# Shaping a nanobody against a nuclear transport factor 2 family protein

A lone histidine sits among the aromatic side chains of this binding site, offering a hydrogen bond in largely greasy surroundings. It belongs to the target, a nuclear transport factor 2 family protein from Actinomycetota.

Target sequence: MAEPEIERLLARYCQRCDDGDWEAFAELFAVDARFVVMGRTSEGRAAIRAFLEGSMPPERRGKHLIAQSDVEVDASGDTAFAVTDFTFVAKVDGGYAITSAGRYHDDLRRDAGGEWRFARREIRFL

Starting nanobody: QVQLVESGGGSVQPGESLRLSCQASGRSLLVASMAWYRQAPGKQRELVARIFYDDRIEYGDSAWGRFTISRDNTRNTVYLQMTSLNVEDTAVYYCNGVFVGIYWLTEKESYWGRGTQVTVSS

In silico complex, binder last:
């Protein structure tokens, strides 16, 4: 069953990004992965890490919260699609606020060692 | 903390060329809109060129076929290539960046460099 492993991958993206664990974060992606936001593409682990690390400086960190993902595993068992709603919660004056929300559109790929990774993640904001 | 640092200014003769650079740090230019402005003594600051995050380009009247804005996202740098310079191009040139936070969608943050002097004289 690939879906629990895929759900773990999706959760780890949130936690590793939130914590600034950039080495472990980059490993969630295939070496040739693409990250798409506002029509712009980061290609490869190094570029994806650089983009998100720059977007998530220590003083502006918060929490990615995701809803249950709509996952479809291909007949091969080695590729999948996932669609996941997300919100980002940050500490603000007087409490906490949702400062970003949208939907992830993911292409996922199982590597030769059996590990699921992002092949492509696209953010579509609300 | 975002910083924009201009370089490449200097003194040249009419008809010569200069290339200005603006190095950004603290944020990626991938989704930023970047611009060059200039201000001559006694004049208002005016747009020279703007490059939007999606690579659309807007040129001010002062650039009229002579200047080109471009960017290199791998170096986090925006450029202004200036050719056929004349005395009226003498000014302080400023880099401006407008950054949209993908995790802070309701905020647009505008930053300015300190400027670089361009002087055209014979």
């Amino acid at each position: 069953m690939a879906e629990p492993e895929i759900e773990r991958l999706l959760a780890r993206y949130c936690q590793r990004c939130d914590d600034g664990d950039w080495e472990a974060f980059a490993e969630l992606f295939a070496v040739d992965a693409r990250f798409v936001v506002m029509g712009r593409t980061s290609e490869g682990r190094a570029a994806i890490r650089a983009f998100l690390e720059g977007s998530m400086p220590p003083e502006r960190r918060g929490k990615h919260l995701i809803a249950q993902s709509d996952v479809e595993v291909d007949a091969s068992g080695d590729t999948a699609f996932a669609v996941t709603d997300f919100t980002f919660v940050a500490k603000v004056d007087g409490g906490y606020a949702i400062t970003s929300a949208g939907r992830y559109h993911d292409d996922l790929r199982r590597d030769a060692g059996g590990e699921w990774r992002f092949a492509r993640r696209e953010i579509r904001f609300l | 903390q975002v910083q924009l640092v201009e370089s490449g200014g200097g003194s040249v003769q009419p008809g010569e060329s200069l290339r200005l650079s603006c190095q950004a740090s603290g944020r990626s230019l991938l989704v930023a809109s970047m611009a060059w402005y200039r201000q001559a003594p006694g004049k208002q600051r005016e747009l020279v060129a703007r490059i939007f995050y999606d690579d659309r380009i807007e040129y001010g009247d002062s650039a009229w076929g002579r200047f080109t804005i471009s960017r290199d996202n791998t170096r986090n740098t925006v450029y202004l290539q200036m050719t056929s310079l004349n005395v009226e191009d003498t000014a302080v040139y400023y880099c401006n960046g407008v950054f949209v936070g993908i995790y802070w969608l309701t905020e647009k943050e505008s930053y300015w460099g300190r400027g670089t002097q361009v002087t055209v004289s014979s």

Structures and outcomes are computed rather than measured, and each effect on binding reflects a model's assessment of the interface. Residues are numbered sequentially along each chain, without an antibody scheme.

Initially, the binder's CDR3 loop places Y103 against that histidine, target H64, while CDR1 and CDR2 meet target M38, R40 and F51. Each round changes the baseline, the best binder so far.

## Round 1: I102K/Y103W

With I102K/Y103W in CDR3, predicted binding is much weaker. In the baseline, I102 rests against target F51, S55 and F125, and Y103 hydrogen-bonds to target H64. The variant cannot be placed reliably; a buried charge, an oversized ring or both could be responsible.

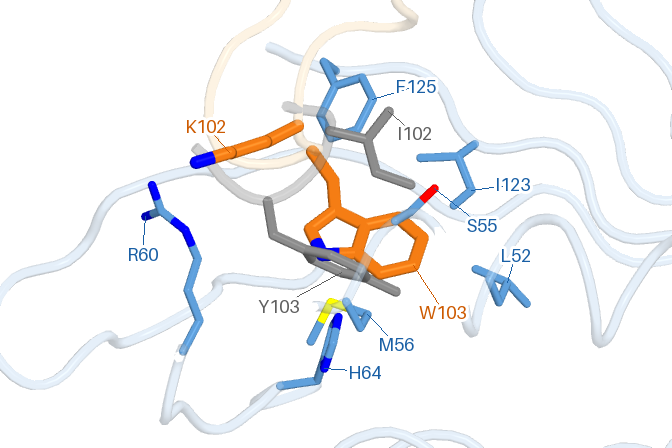
I102K/Y103W near target S55, H64 and F125, with old side chains gray, new ones orange and target residues blue. Each close-up shows one of several predicted models, with close polar atoms joined by dashes; some don't hold up in repeat predictions, and the text doesn't count them.

## Round 2: Y103L/L105N

Y103L/L105N is expected to be a far weaker binder. Leucine lacks tyrosine's ring and hydroxyl, while asparagine puts a polar group where binder L105 meets target S100 and F125. No dependable binding geometry emerges to show which loss matters.

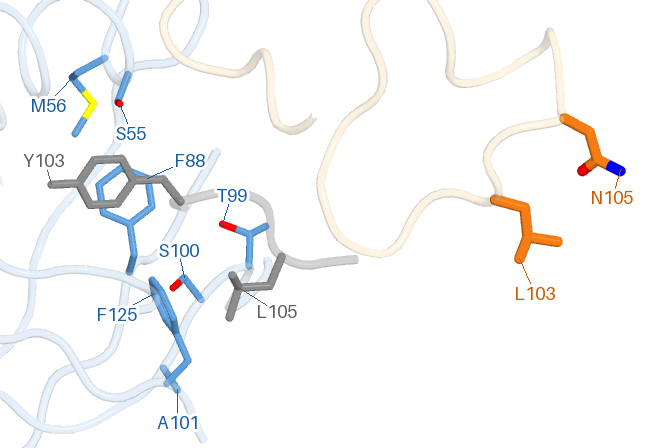
Y103L/L105N overlaid on the baseline pose, near target F88, S100 and F125.

## Round 3: S28I/F99Y/I102V

S28I/F99Y/I102V strengthens predicted binding and becomes the baseline. In CDR3, the smaller V102 keeps target F51 and S55 but leaves F125. Binder I28 only grazes target R40, and binder position 99 has no lasting contact before or after.

The nanobody shifts: its L30 gains target V37 and M38, and its Y103 gains a hydrogen bond to target Y13, although its V31 loses packing. This reseating may explain the gain, but no single change can be credited.

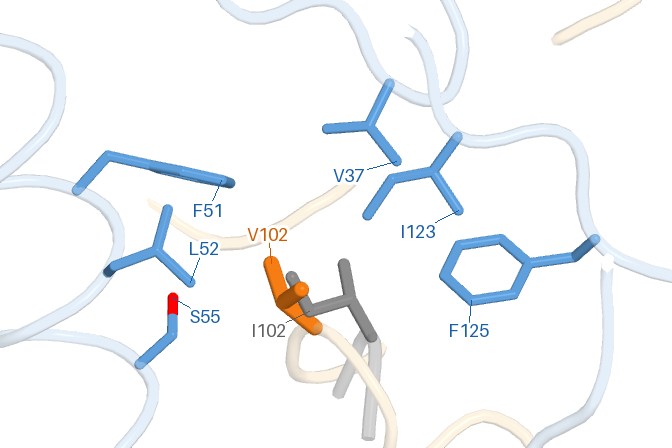
I102V beside target F51, S55 and F125.

## Round 4: I28D/L30I

The CDR1 pair I28D/L30I gives weaker predicted binding. Binder D28 reaches target G54, and I30 trades target R40 for F125. Over in CDR3, Y103 loses its hydrogen bond to target Y13 and its contact with target F86, suggesting that CDR1 influences how the other loop sits.

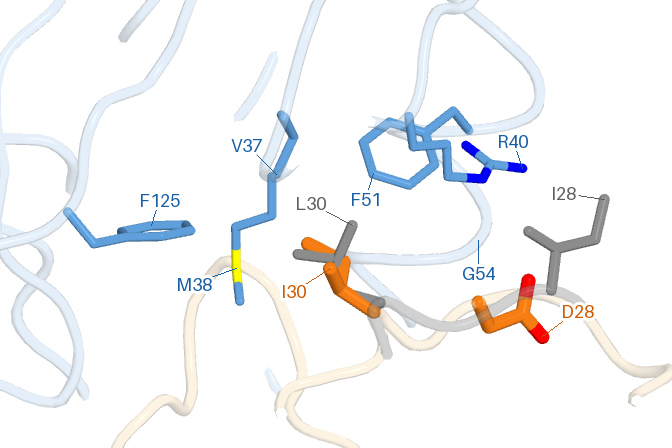
I28D/L30I near target R40, G54 and F125.

## Round 5: I28T/L30F/L105V

Predicted binding falls sharply with I28T/L30F/L105V. The variant's placement is uncertain, so explanations are tentative. Phenylalanine may crowd the space binder L30 fills among target V37, M38, R40 and F51, and valine may be too short to replace L105 against target F125.

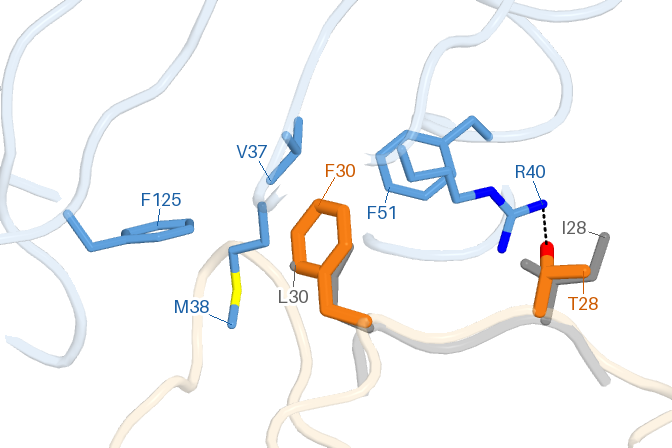
I28T/L30F near target M38, R40 and F51.

## Round 6: Y103L/T106I

Y103L/T106I is expected to be a weaker binder. Baseline Y103 hydrogen-bonds to target Y13, H64 and Y104, which a leucine side chain cannot do. The binder moves, putting L103 against target F51 and F125 and its own W104 against target H64. Binder I106 also loses the backbone pairing that threonine makes with target T99. Greasy contacts appear to be a poor substitute for these hydrogen bonds.

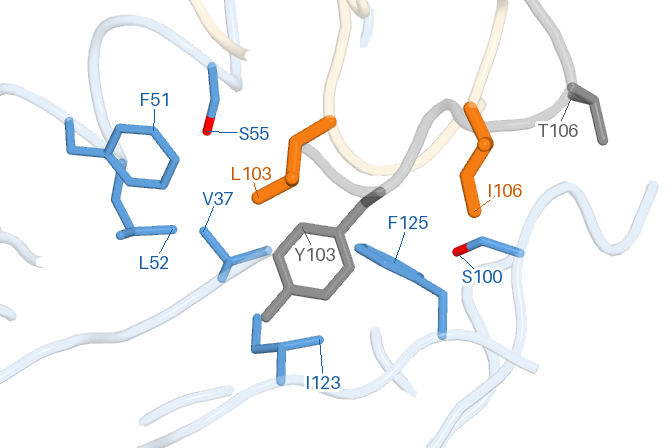
Y103L/T106I near target F51, S100 and F125.

## Round 7: I28F/V31P

I28F/V31P is expected to be a stronger binder and is carried forward. Binder F28 lies against target G54, a helix position whose lack of a side chain plausibly leaves room for a flat ring. Binder P31 only brushes target M38, as valine does, but may stiffen CDR1. Nearby, binder R27 gains a backbone hydrogen bond to target R40. Either change could be responsible.

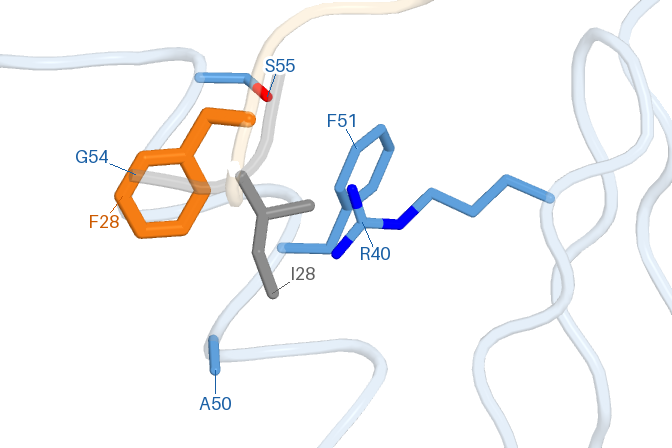
I28F beside target F51, G54 and S55.

## Round 8: V102T/Y103T

After V102T/Y103T, predicted binding is far weaker. Binder T102 gains a hydrogen bond to target S55. T103 still touches target M56 and F88 but no longer reaches target H64, suggesting that a hydroxyl helps here only on a side chain long enough to deliver it.

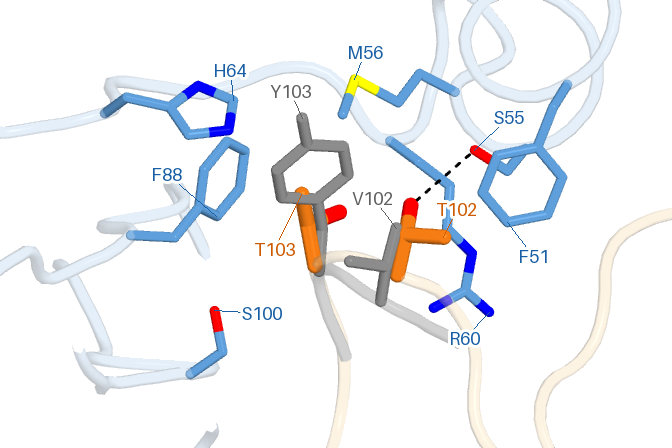
V102T/Y103T near target S55, H64 and F88.

## Round 9: L30I/M34A

L30I/M34A greatly weakens predicted binding. Binder I30 again exchanges target R40 for F125, while position 34 has no consistent target contact as either residue. Alanine might leave a cavity within the nanobody, but the contacts do not explain so large a drop.

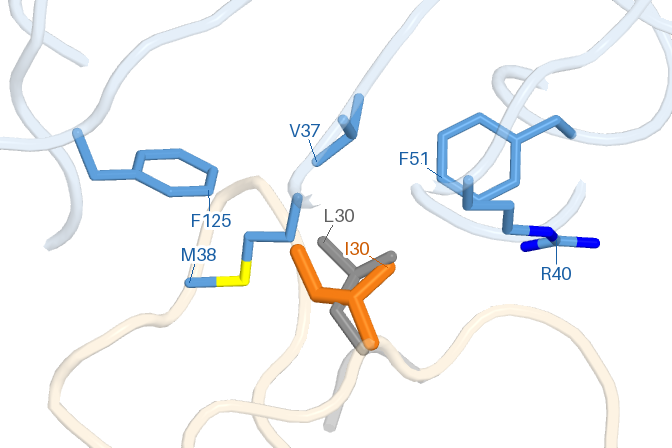
L30I among target V37, M38, R40 and F51.

## Round 10: F28H/P31E

F28H/P31E is expected to bind much more weakly. It puts a more polar ring where binder F28 meets target G54, and a flexible, charged residue where P31 skims target M38. Both could unsettle CDR1, though the modelled complex is too uncertain to tell.

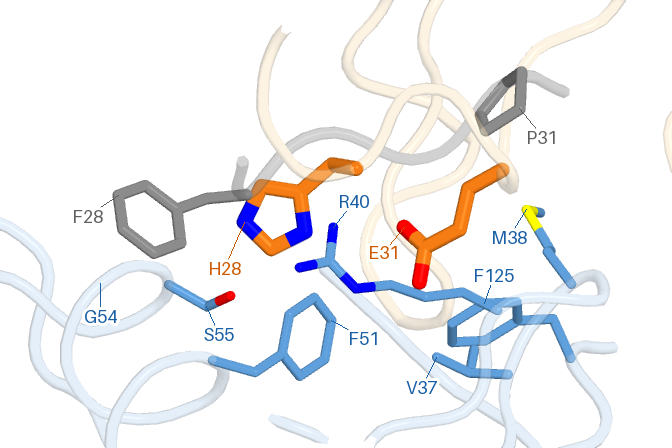
F28H/P31E overlaid on the baseline pose, near target M38, F51 and G54.

## Round 11: Y53V/E107D

With Y53V/E107D, predicted binding drops steeply. Yet V53 in CDR2 still touches target M38, and D107 in CDR3 keeps the salt bridge to target R60. Binder V100 loses contact with target M38, but that hardly accounts for the size of the effect. A contact can survive shortening without necessarily keeping its quality.

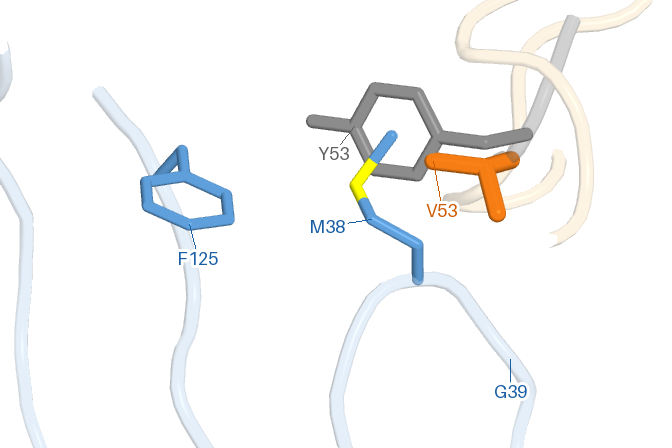
Y53V beside target M38, G39 and F125.

## Round 12: F28P/P31H

F28P/P31H is expected to be a much weaker binder. It removes the aromatic ring facing target G54 and moves proline's backbone restraint to another point in CDR1. The loop may change shape, but no trustworthy pose is available to check.

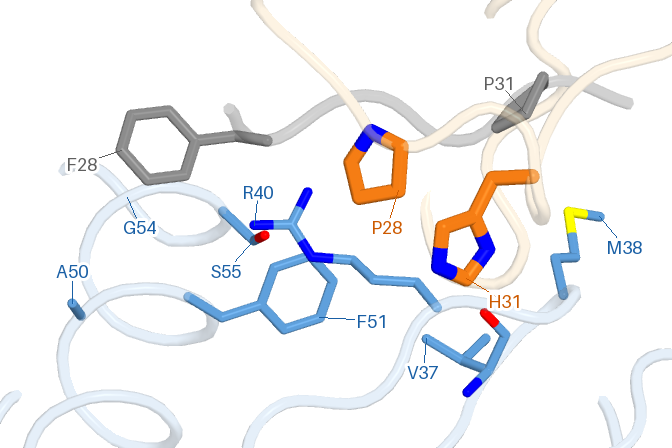
F28P/P31H overlaid on the baseline pose, near target M38, F51 and G54.

## Round 13: M34T/S110D

Predicted binding is stronger with M34T/S110D, which becomes the baseline. Neither position holds a steady contact with the target, before or after. Elsewhere, binder V102 picks up target S55 and M56, and a backbone hydrogen bond to target S100 passes from binder V102 to Y103. The benefit is presumably indirect, perhaps through loop positioning, and cannot be assigned to either change.

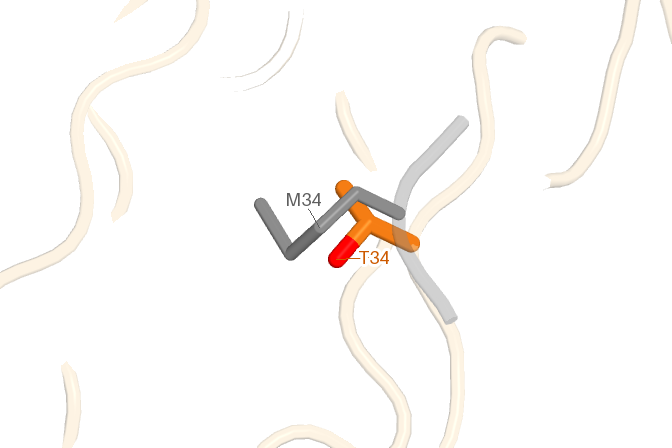
M34T, with no target residue close enough to be drawn.

## Round 14: F28M/Y53E/T106A

F28M/Y53E/T106A leaves predicted binding far weaker. Binder M28 keeps target G54 but loses phenylalanine's contact with target F51 and its backbone hydrogen bond to S55. Binder E53 sets a charge against the nonpolar target M38, and A106 lets go of target T99. Any of these could contribute.

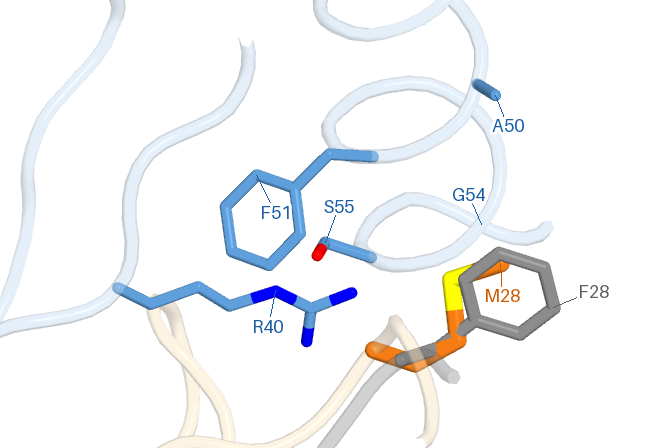
F28M near target F51, G54 and S55.

## Round 15: F28W/V102F

F28W/V102F is expected to be a far weaker binder. Binder W28 adds target A50, and F102 spreads onto target F35, V37, L52, I123 and F125. Meanwhile, binder R27 and L30 lose their contacts with target R40, and Y103 stops packing against target Y104. The larger rings may gain their contacts by displacing their neighbours.

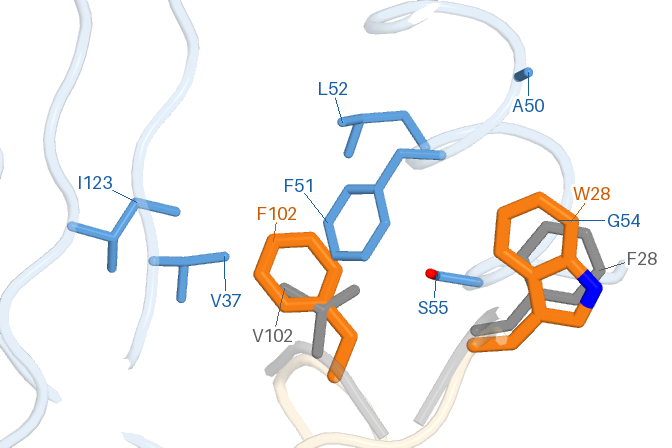
F28W/V102F near target A50, F51, L52 and I123.

## Round 16: L30I/E107D

For L30I/E107D, predicted binding is much weaker. Binder I30 keeps all of leucine's partners, including target R40, and D107 still pairs with target R60. Losing R40 therefore cannot explain every L30I result. Binder F28 loses its hydrogen bond to target S55, and V102 slips from target S55 and M56, so these conservative swaps may subtly alter how the loops sit.

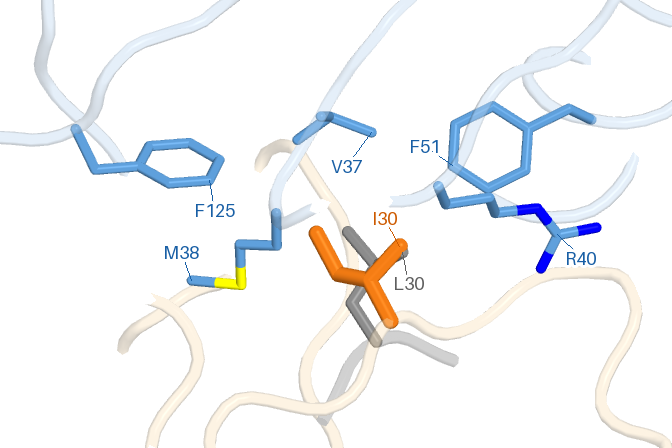
L30I among target M38, R40, F51 and F125.

## Round 17: L30N/Y103L

L30N/Y103L is expected to bind far more weakly. Asparagine brings polarity to the patch around target V37, M38 and F51, while leucine removes the hydroxyl serving target Y13, H64 and Y104. Both are plausible causes, though the variant finds no convincing placement.

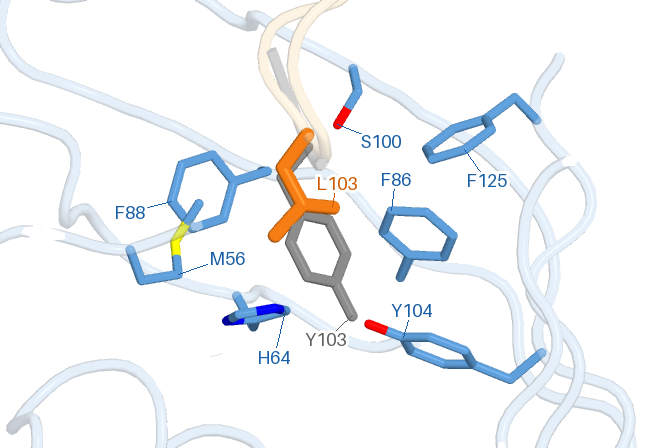
Y103L near target H64, F86, F88 and Y104.

## The resulting design

The best design is the baseline from round 13. It carries S28F/V31P/M34T/F99Y/I102V/S110D and is expected to be a much stronger binder than the starting nanobody, with a confidently modelled interface.

Final sequence: QVQLVESGGGSVQPGESLRLSCQASGRFLLPASTAWYRQAPGKQRELVARIFYDDRIEYGDSAWGRFTISRDNTRNTVYLQMTSLNVEDTAVYYCNGVYVGVYWLTEKEDYWGRGTQVTVSS

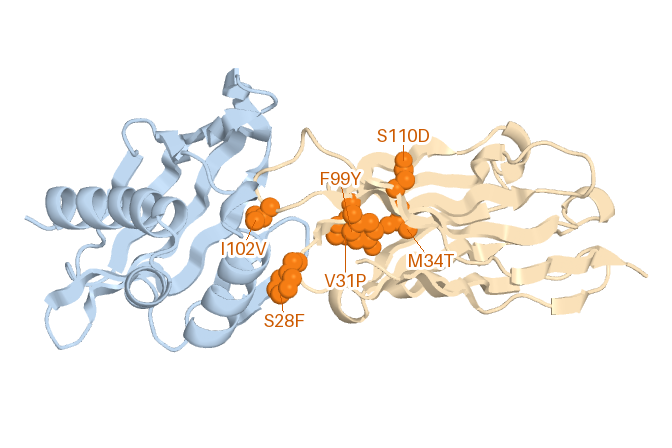
The whole final complex, with the target pale blue, the binder pale orange and side chains that differ from the start as orange spheres.

## What this target wants from a binder

The predictions favor tyrosine at binder position 103, with its ring among target M56, F86, F88 and I123 and its hydroxyl reaching target Y13, H64 and Y104. Around it, they favor a compact nonpolar valine at 102, tryptophan at 104 against target R60, F88 and A90, and binder L105 and T106 pairing backbone to backbone with target T99. Binder E107 supplies the salt bridge to target R60.

In CDR1, they favor phenylalanine at 28 over target F51 and G54, accompanied by proline at 31, and leucine at 30 against target V37, M38, R40 and F51. In CDR2, Y53 covers target M38. Binder positions without direct contact, such as 34 and 110, also deserve attention.

The predictions discourage replacing binder Y103, putting charge, polarity or a large ring at 102, and making 28 or 30 polar. Even the mild L30I and E107D appear only in designs with weaker predicted binding. Because every round combines changes, each preference for a single position remains an inference.